# Designing an antibody Fv against a DUF424 family protein

The target, a DUF424 family protein from Desulfurococcaceae: MGSRVRVYVKRYEVQGEVVVAACDEDVLGLRLVDQEANVVLDIDPRFYKGDLVDIEKAVEVLSNATIGNIAGENIVRIAIDRGLVHPEAVLRVKGVPVAMFTRI

The starting design, numbered sequentially along each chain: VH: QVQLQQSGAELVKPGASVKLSCTPSGFNETVPIIQWVKQRPEQGLEWIGRINPKKGAQKYDPKFQGKATITADTSSNTAYLQLSSLTSEDTAVYYCASFNERESLGFALTYWGQGTTVTVSS VL: DIEMTQSPSSLGVSVGEKVTMSCKSSQNEALDELGRKQVAWYQQKPGQSPKLLIYWASGRMSGVPDRFTGTGSGTDFTLTISSVKAEDLAVYYCQQPFGRKVTFGAGTKLELK

Predicted starting complex, target first:
Amino acid sequence: MGSRVRVYVKRYEVQGEVVVAACDEDVLGLRLVDQEANVVLDIDPRFYKGDLVDIEKAVEVLSNATIGNIAGENIVRIAIDRGLVHPEAVLRVKGVPVAMFTRI
Amino acid sequence: QVQLQQSGAELVKPGASVKLSCTPSGFNETVPIIQWVKQRPEQGLEWIGRINPKKGAQKYDPKFQGKATITADTSSNTAYLQLSSLTSEDTAVYYCASFNERESLGFALTYWGQGTTVTVSS
Amino acid sequence: DIEMTQSPSSLGVSVGEKVTMSCKSSQNEALDELGRKQVAWYQQKPGQSPKLLIYWASGRMSGVPDRFTGTGSGTDFTLTISSVKAEDLAVYYCQQPFGRKVTFGAGTKLELK
Repeated sequence: MGSRVRVYVKRYEVQGEVVVAACDEDVLGLRLVDQEANVVLDIDPRFYKGDLVDIEKAVEVLSNATIGNIAGENIVRIAIDRGLVHPEAVLRVKGVPVAMFTRI
Repeated sequence: QVQLQQSGAELVKPGASVKLSCTPSGFNETVPIIQWVKQRPEQGLEWIGRINPKKGAQKYDPKFQGKATITADTSSNTAYLQLSSLTSEDTAVYYCASFNERESLGFALTYWGQGTTVTVSS
Repeated sequence: DIEMTQSPSSLGVSVGEKVTMSCKSSQNEALDELGRKQVAWYQQKPGQSPKLLIYWASGRMSGVPDRFTGTGSGTDFTLTISSVKAEDLAVYYCQQPFGRKVTFGAGTKLELK
């Protein structure tokens, strides 16, 4: 389904691991707080703000990651659809889905 | 009720080998990645390595390469830790631990086995 | 490699006292951002396996009393017990569960005076 949704993607090589951070354009810079769980998540541009690419390219990059870290409705949805993330492993904070996955 | 069941205590001689087991249960349709952790008497926790039992893929801390061999039985998803050429430095409790891919806790180690004590007599 | 430096190594306390222990990551700036949100805290009582208390630097596991608070900023992470109880006597480990290897701090032992 032709998607013009854009996603920030940033790739890291860390001690033999390929780590990819990605987030939807509209969640970059948000600070998300869940007071009951005492969880604070920052969608920090230093970690997430890489190349701004179309979502199909972002999923291709994520598919080659050994560790993925994603935030936002669009990138999390397609990651679930592609089997990278189990739906039950998604944390929602103030309506924003976030997930991490590993391919080891 | 999720469990990681480890094999029993071992008393072994220097120079010998030992093989420890860790069997997950209650993970439903998921197969957990099994981490191995060493703890010497009155000392801290040291990560040895991990295995994905479904894929057979391992990774080790470099300081345990040659000492530790991690394997798995794909039919039972049991993970094994073999320690070779045992010395007094190998006397420790060995834990297996895992996270559940269907939980949103990151990669934090939610589940721990009861530990297996290995004693290398001199 | 990532190092997690804990302090103090041991701490003598009285019941009801507030205590704070520290965990510092050695990562460079970019890797520090990746690792900071993954810090976990474990409690290990004598003769027992470690028990996960805190995930994502600050999230509290179900059943963990609210006197336990994890916080973190930059490379610095803390675990605070607002009013120590006798059952809190244990060794506490911080950990980065993420990356090429899983790295534990050396531990902070909490003892009664």

All structures and binding effects here are computed, not measured.

## 1. Light G59S

Is light G59S likely to make the binder stickier toward the target? No, likely far less sticky. The glycine, in CDR-L2, grazes target A37, N38 and V39, and serine keeps only the last two. Light R60 loses its backbone hydrogen bond with target A37, light E33 its salt bridge with target R46, and heavy N52 its hydrogen bond to target I104. Glycine may allow a loop shape that serine disfavors. The starting sequence remains the working design.

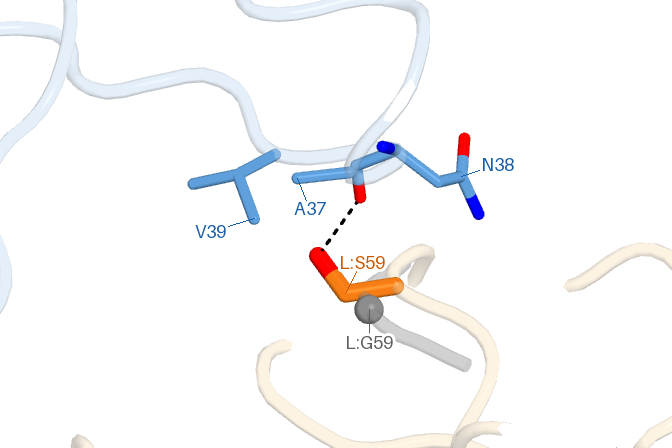
Light G59S near target A37, N38 and V39, with the old side chain gray, the new one orange and target residues blue. The close-ups each come from a single predicted structure, whose polar contacts are dashed; the text goes by what most predictions agree on, which may be fewer bonds.

## 2. Heavy F107S

Does heavy F107S reduce the binder's predicted affinity for the target? Yes, sharply. The phenylalanine of CDR-H3 rests against target I67, M100, F101 and T102, a largely nonpolar patch. With serine, the binder has no reliable modelled position. A small polar side chain probably cannot replace the ring as an anchor, and F107 stays.

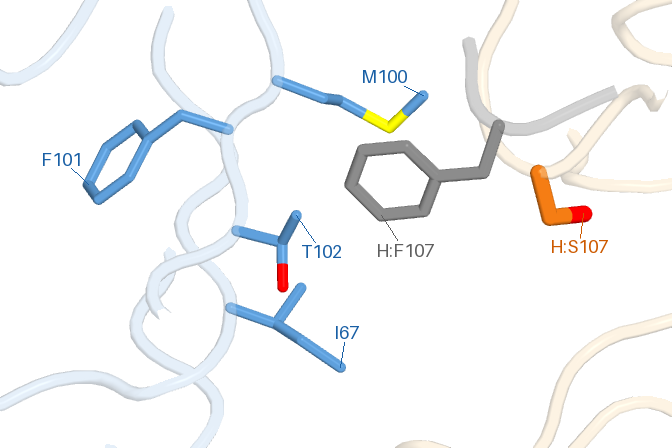
Heavy F107S laid onto the earlier pose, beside target I67, M100, F101 and T102.

## 3. Heavy R50K and E103T, light Y55R and R100K

Which direction does predicted binding move with heavy R50K and E103T plus light Y55R and R100K? Steeply downward. In the working design, heavy R50 pairs with target E17 and touches target I104, while heavy E103 skims target E88 and A89. Light Y55, a framework residue, lies against target V39, and light R100 against target Q15. The candidate has no dependable placement, so no single cause stands out, and it is dropped.

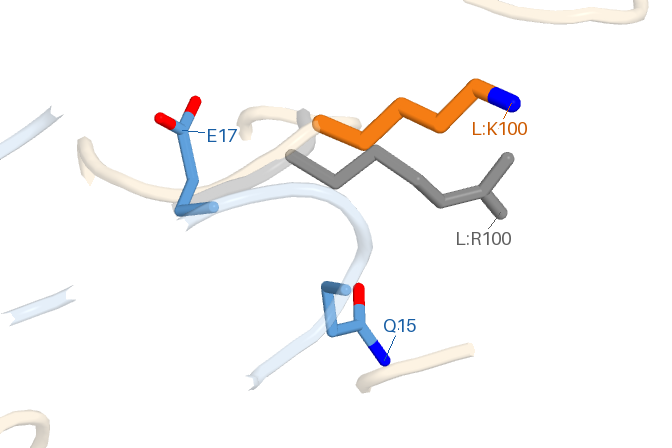
Light R100K with target Q15 and E17.

## 4. Heavy R50H, R102N and F107W, light S58D

Are heavy R50H, R102N and F107W with light S58D likely to make the binder stickier? No, likely much less sticky. They replace the partner of target E17, the arginine hydrogen-bonded to target H86, the ring on the nonpolar patch and the serine hydrogen-bonded to target N38. The resulting complex is too uncertain to read. Tryptophan may be too bulky, but any of the four could be responsible. None is kept.

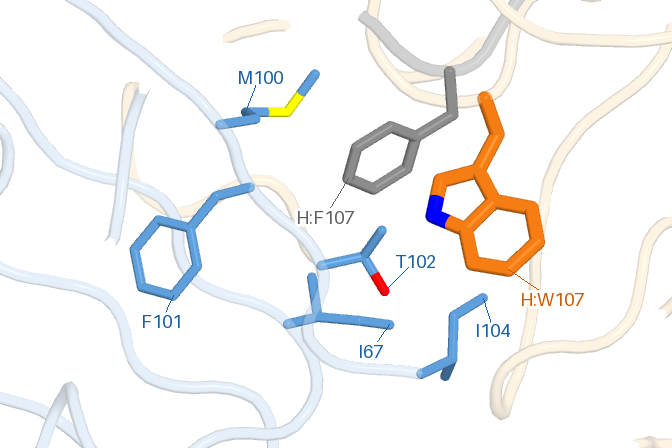
Heavy F107W laid onto the earlier pose, near target I67, M100, F101 and T102.

## 5. Light L34K and R100D

Do light L34K and R100D reduce predicted affinity? Yes, greatly. Light L34, in CDR-L1, nestles against target V19 and F47, and light R100 meets target Q15. Again no trustworthy pose emerges. Lysine would bring a charge to a greasy surface, and aspartate might repel nearby target E17, though the two effects cannot be separated. The working design is unchanged.

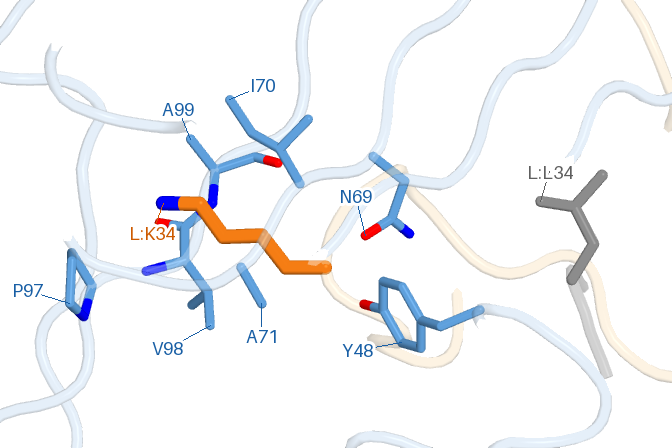
Light L34K laid onto the earlier pose, with target Y48, N69, I70 and V98 among the residues drawn.

## 6. Light G99L

Which way does predicted binding move with light G99L? Upward. This CDR-L3 glycine only brushes target E17, whereas leucine reaches target T102 and I104. The gain plausibly comes from burying nonpolar surface that glycine, with no side chain, cannot cover. This candidate becomes the working design.

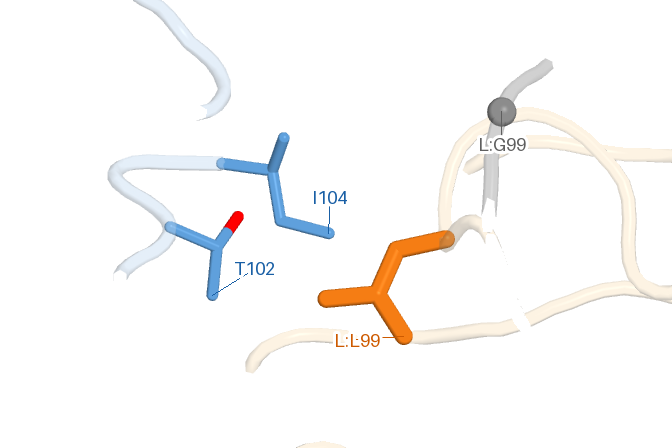
Light G99L beside target T102 and I104, with the old binder laid onto the new pose.

## 7. Heavy K59M, F99L and F107Y, light A30R

Is the binder likely to be stickier with heavy K59M, F99L and F107Y and light A30R? No, likely far less sticky. Methionine gives up the salt bridge with target E17, heavy L99 has no lasting contact, and tyrosine retains only target T102 from the patch. Light R30 comes near target R46, a like charge. The binder shifts, and heavy R102 leaves target H86. These losses probably add up, and the candidate is set aside.

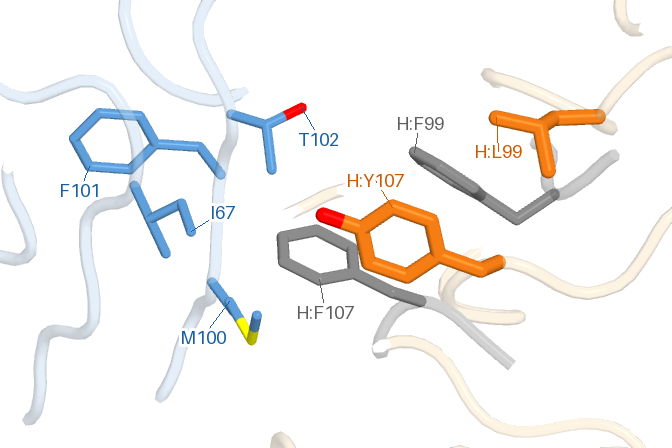
Heavy F107Y and F99L near target I67, M100, F101 and T102.

## 8. Heavy S104V

Does heavy S104V reduce predicted affinity? Yes, it does. Serine in CDR-H3 touches target A89 and L91, and valine keeps both while adding target V90. Elsewhere, however, light R100 loses a hydrogen bond to target Q15. That might outweigh the extra packing, since the local contacts do not explain the decline. The working design keeps its serine.

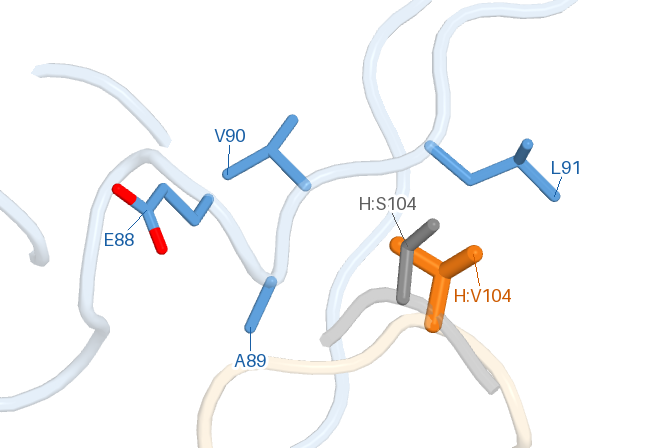
Heavy S104V beside target A89, V90 and L91.

## 9. Heavy S104V, light A30L, D32K and R100L

Which direction does predicted binding take with heavy S104V plus light A30L, D32K and R100L? Upward. Valine again covers target A89, V90 and L91. Light L30 only grazes target Y12, as alanine did, and light position 32 has no steady partner before or after.

The main rearrangement is in CDR-L3. Light R100 lay along target V14, Q15 and E17, but L100 settles on target T102 and I104, and light L99 now takes the V14 side. Heavy K59 loses its salt bridge with target E17. Since valine alone lowers predicted binding, the gain seems to need the light-chain substitutions, perhaps through the paired leucines. All four enter the working design.

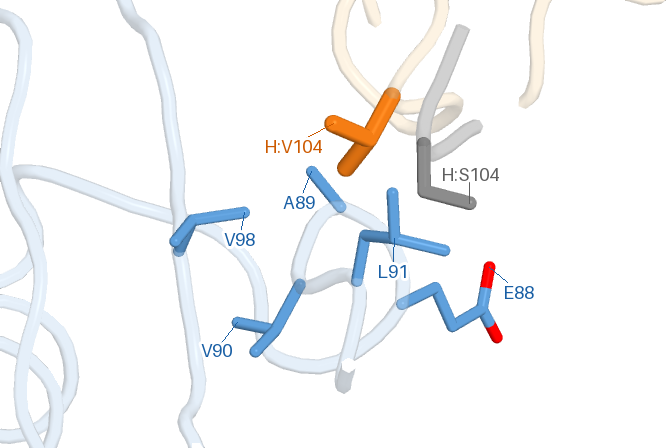
Heavy S104V with target A89, V90, L91 and V98.

## 10. Heavy R102H and L105Y

Are heavy R102H and L105Y likely to make the binder stickier? Yes, likely stickier. Histidine sits against target H86 as arginine did, and heavy position 105 makes no consistent contact with either side chain. Light G59 even loses a backbone hydrogen bond with target N38. The contacts do not account for the gain, which may reflect the shape of CDR-H3. Both substitutions are carried forward.

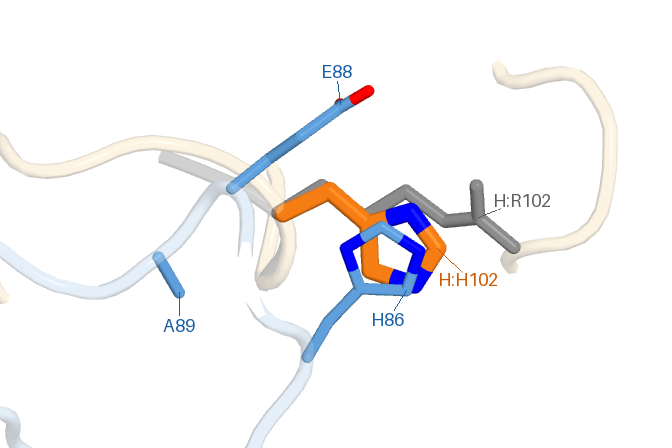
Heavy R102H near target H86, E88 and A89.

## 11. Heavy F99T and H102N, light K37L and S58K

Do heavy F99T and H102N with light K37L and S58K reduce predicted affinity? Yes, by a wide margin. Heavy N102 still meets target H86, but threonine loses target T102. Leucine cannot keep the salt bridge to target D42, and light K58 trades hydrogen bonds with target N38 for contact with target V39. The binder moves, also separating light R36 from target D44. The lost polar links probably contribute, and nothing is retained.

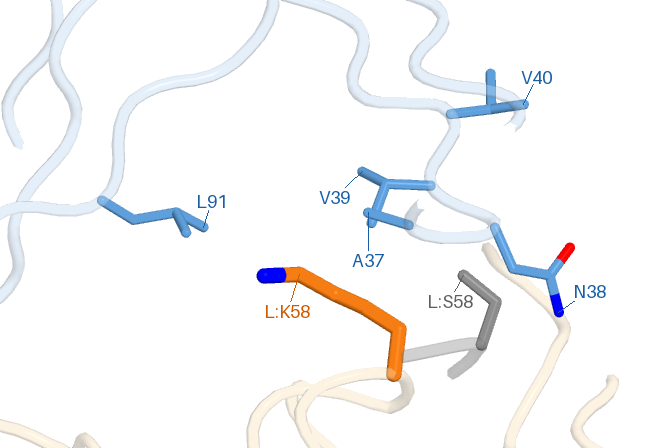
Light S58K near target N38, V39 and V40.

## 12. Heavy E103K and F107H, light L31F and G59L

Where does predicted binding go with heavy E103K and F107H plus light L31F and G59L? Downward. Heavy K103 gains a salt bridge with target E88, and light L59 reaches target V39 and L91. But histidine holds only target T102 from the patch, light F31 has a looser touch on target V14 than leucine had, and light R36 parts from target D44. The new contacts apparently fail to compensate, so the working design stands.

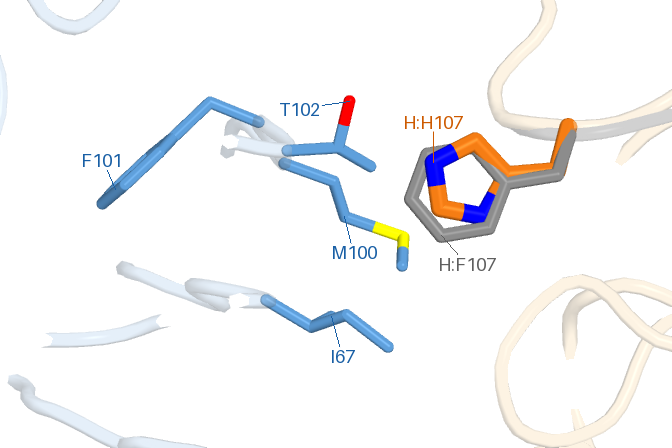
Heavy F107H beside target I67, M100, F101 and T102.

## 13. Heavy N52L, light L34R, G59R and L99T

Is a stickier binder likely with heavy N52L and light L34R, G59R and L99T? No, a much less sticky one. Heavy L52 keeps target I104, and light T99 touches target V14 and I67 while hydrogen-bonding to target Q15. However, light R34 abandons target V19 and F47, light R59 merely skims target L91, and the pose shifts. As in candidate 5, a charge at light 34 is one possible cause. The candidate is discarded.

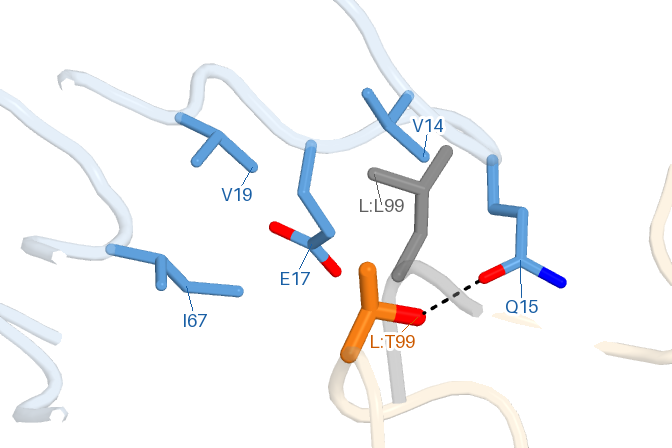
Light L99T with target V14, Q15, E17 and I67.

## 14. Heavy R50V and E101R, light L34M and L99N

Do heavy R50V and E101R with light L34M and L99N reduce predicted affinity? Yes, they lower it. Heavy R101 gains hydrogen bonds to the backbone of target T102 and I104, and light M34 keeps target F47 while exchanging target V19 for Y12. But valine loses target E17 and I104, and asparagine replaces leucine's broad contact with a hydrogen bond to target Q15. The lost salt bridge and packing may matter more, and none of these is adopted.

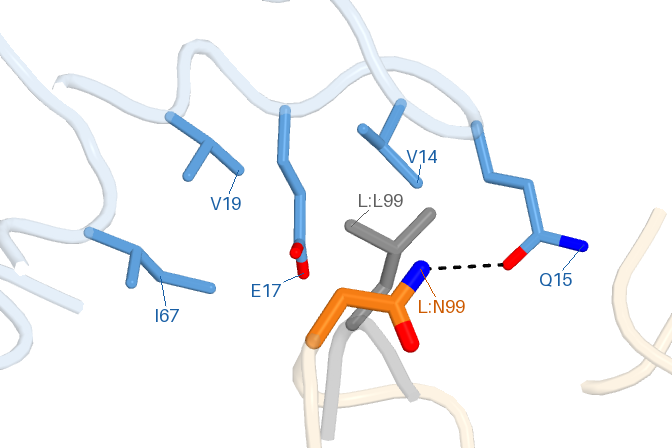
Light L99N near target V14, Q15 and E17.

## 15. Heavy H102L, light R36K, K37W and S58Q

Which direction does predicted binding move with heavy H102L and light R36K, K37W and S58Q? Downward. Heavy L102 stays on target H86, and light Q58 keeps a hydrogen bond to target N38 while adding target V40. Tryptophan gives up the salt bridge with target D42 to spread across target L41, F47, N69, V98 and M100. Light K36 pairs with target D42 in place of D44 and nears the positive target R31. The poorer charge arrangement may offset the added packing. The working design stays as it is.

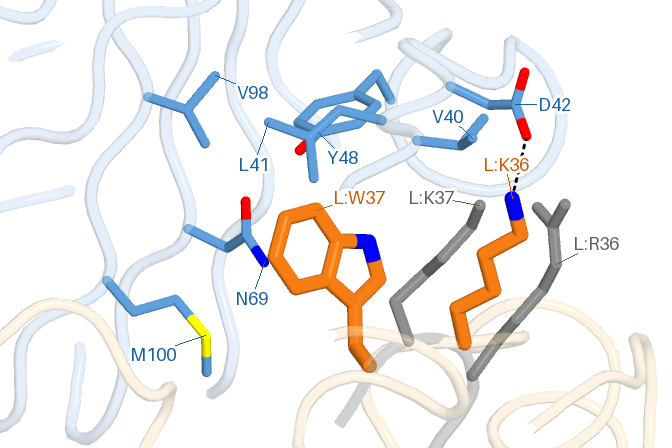
Light K37W and R36K with target L41, D42, V98 and M100.

## The final design

Candidate 10 ranks best, with a confidently modelled interface and much stronger predicted binding than the start. It carries heavy R102H, S104V and L105Y, and light A30L, D32K, G99L and R100L.

Its sequence: VH: QVQLQQSGAELVKPGASVKLSCTPSGFNETVPIIQWVKQRPEQGLEWIGRINPKKGAQKYDPKFQGKATITADTSSNTAYLQLSSLTSEDTAVYYCASFNEHEVYGFALTYWGQGTTVTVSS VL: DIEMTQSPSSLGVSVGEKVTMSCKSSQNELLKELGRKQVAWYQQKPGQSPKLLIYWASGRMSGVPDRFTGTGSGTDFTLTISSVKAEDLAVYYCQQPFLLKVTFGAGTKLELK

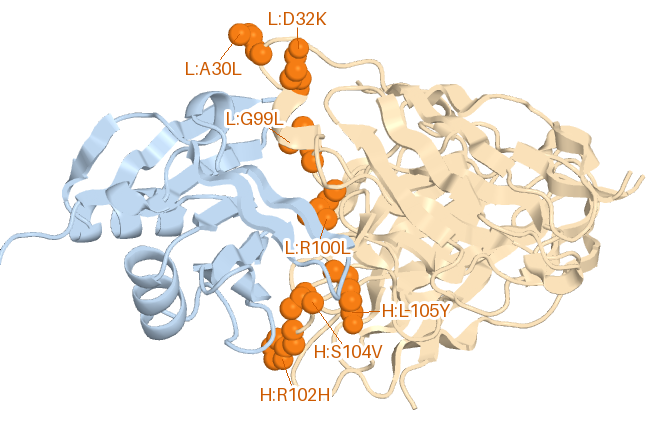
The whole final complex, with the target pale blue, the binder pale orange and side chains that differ from the start as orange spheres.

## What this target wants

The predictions favor nonpolar side chains across the target's exposed strands. Phenylalanine at heavy 107 covers target I67, M100, F101 and T102, and every candidate replacing it fares worse, although only serine is tested alone. Leucines at light 99 and 100 cover target V14 on one side and T102 and I104 on the other. Light L34 meets target V19 and F47, and light W56 meets target L41, L91, V98 and M100.

Around this core, the favored design pairs positive side chains with target acids: heavy R50 with E17, light R36 with D44 and light K37 with D42. Light S58 and R60 hydrogen-bond to target N38 and A37, with glycine preferred between them.

The predictions argue against shrinking heavy F107 or replacing light G59 and, less certainly, against a charge at light 34 or breaking those salt bridges. Extra contacts alone do not ensure a gain: heavy V104 is favored only in combination with other substitutions.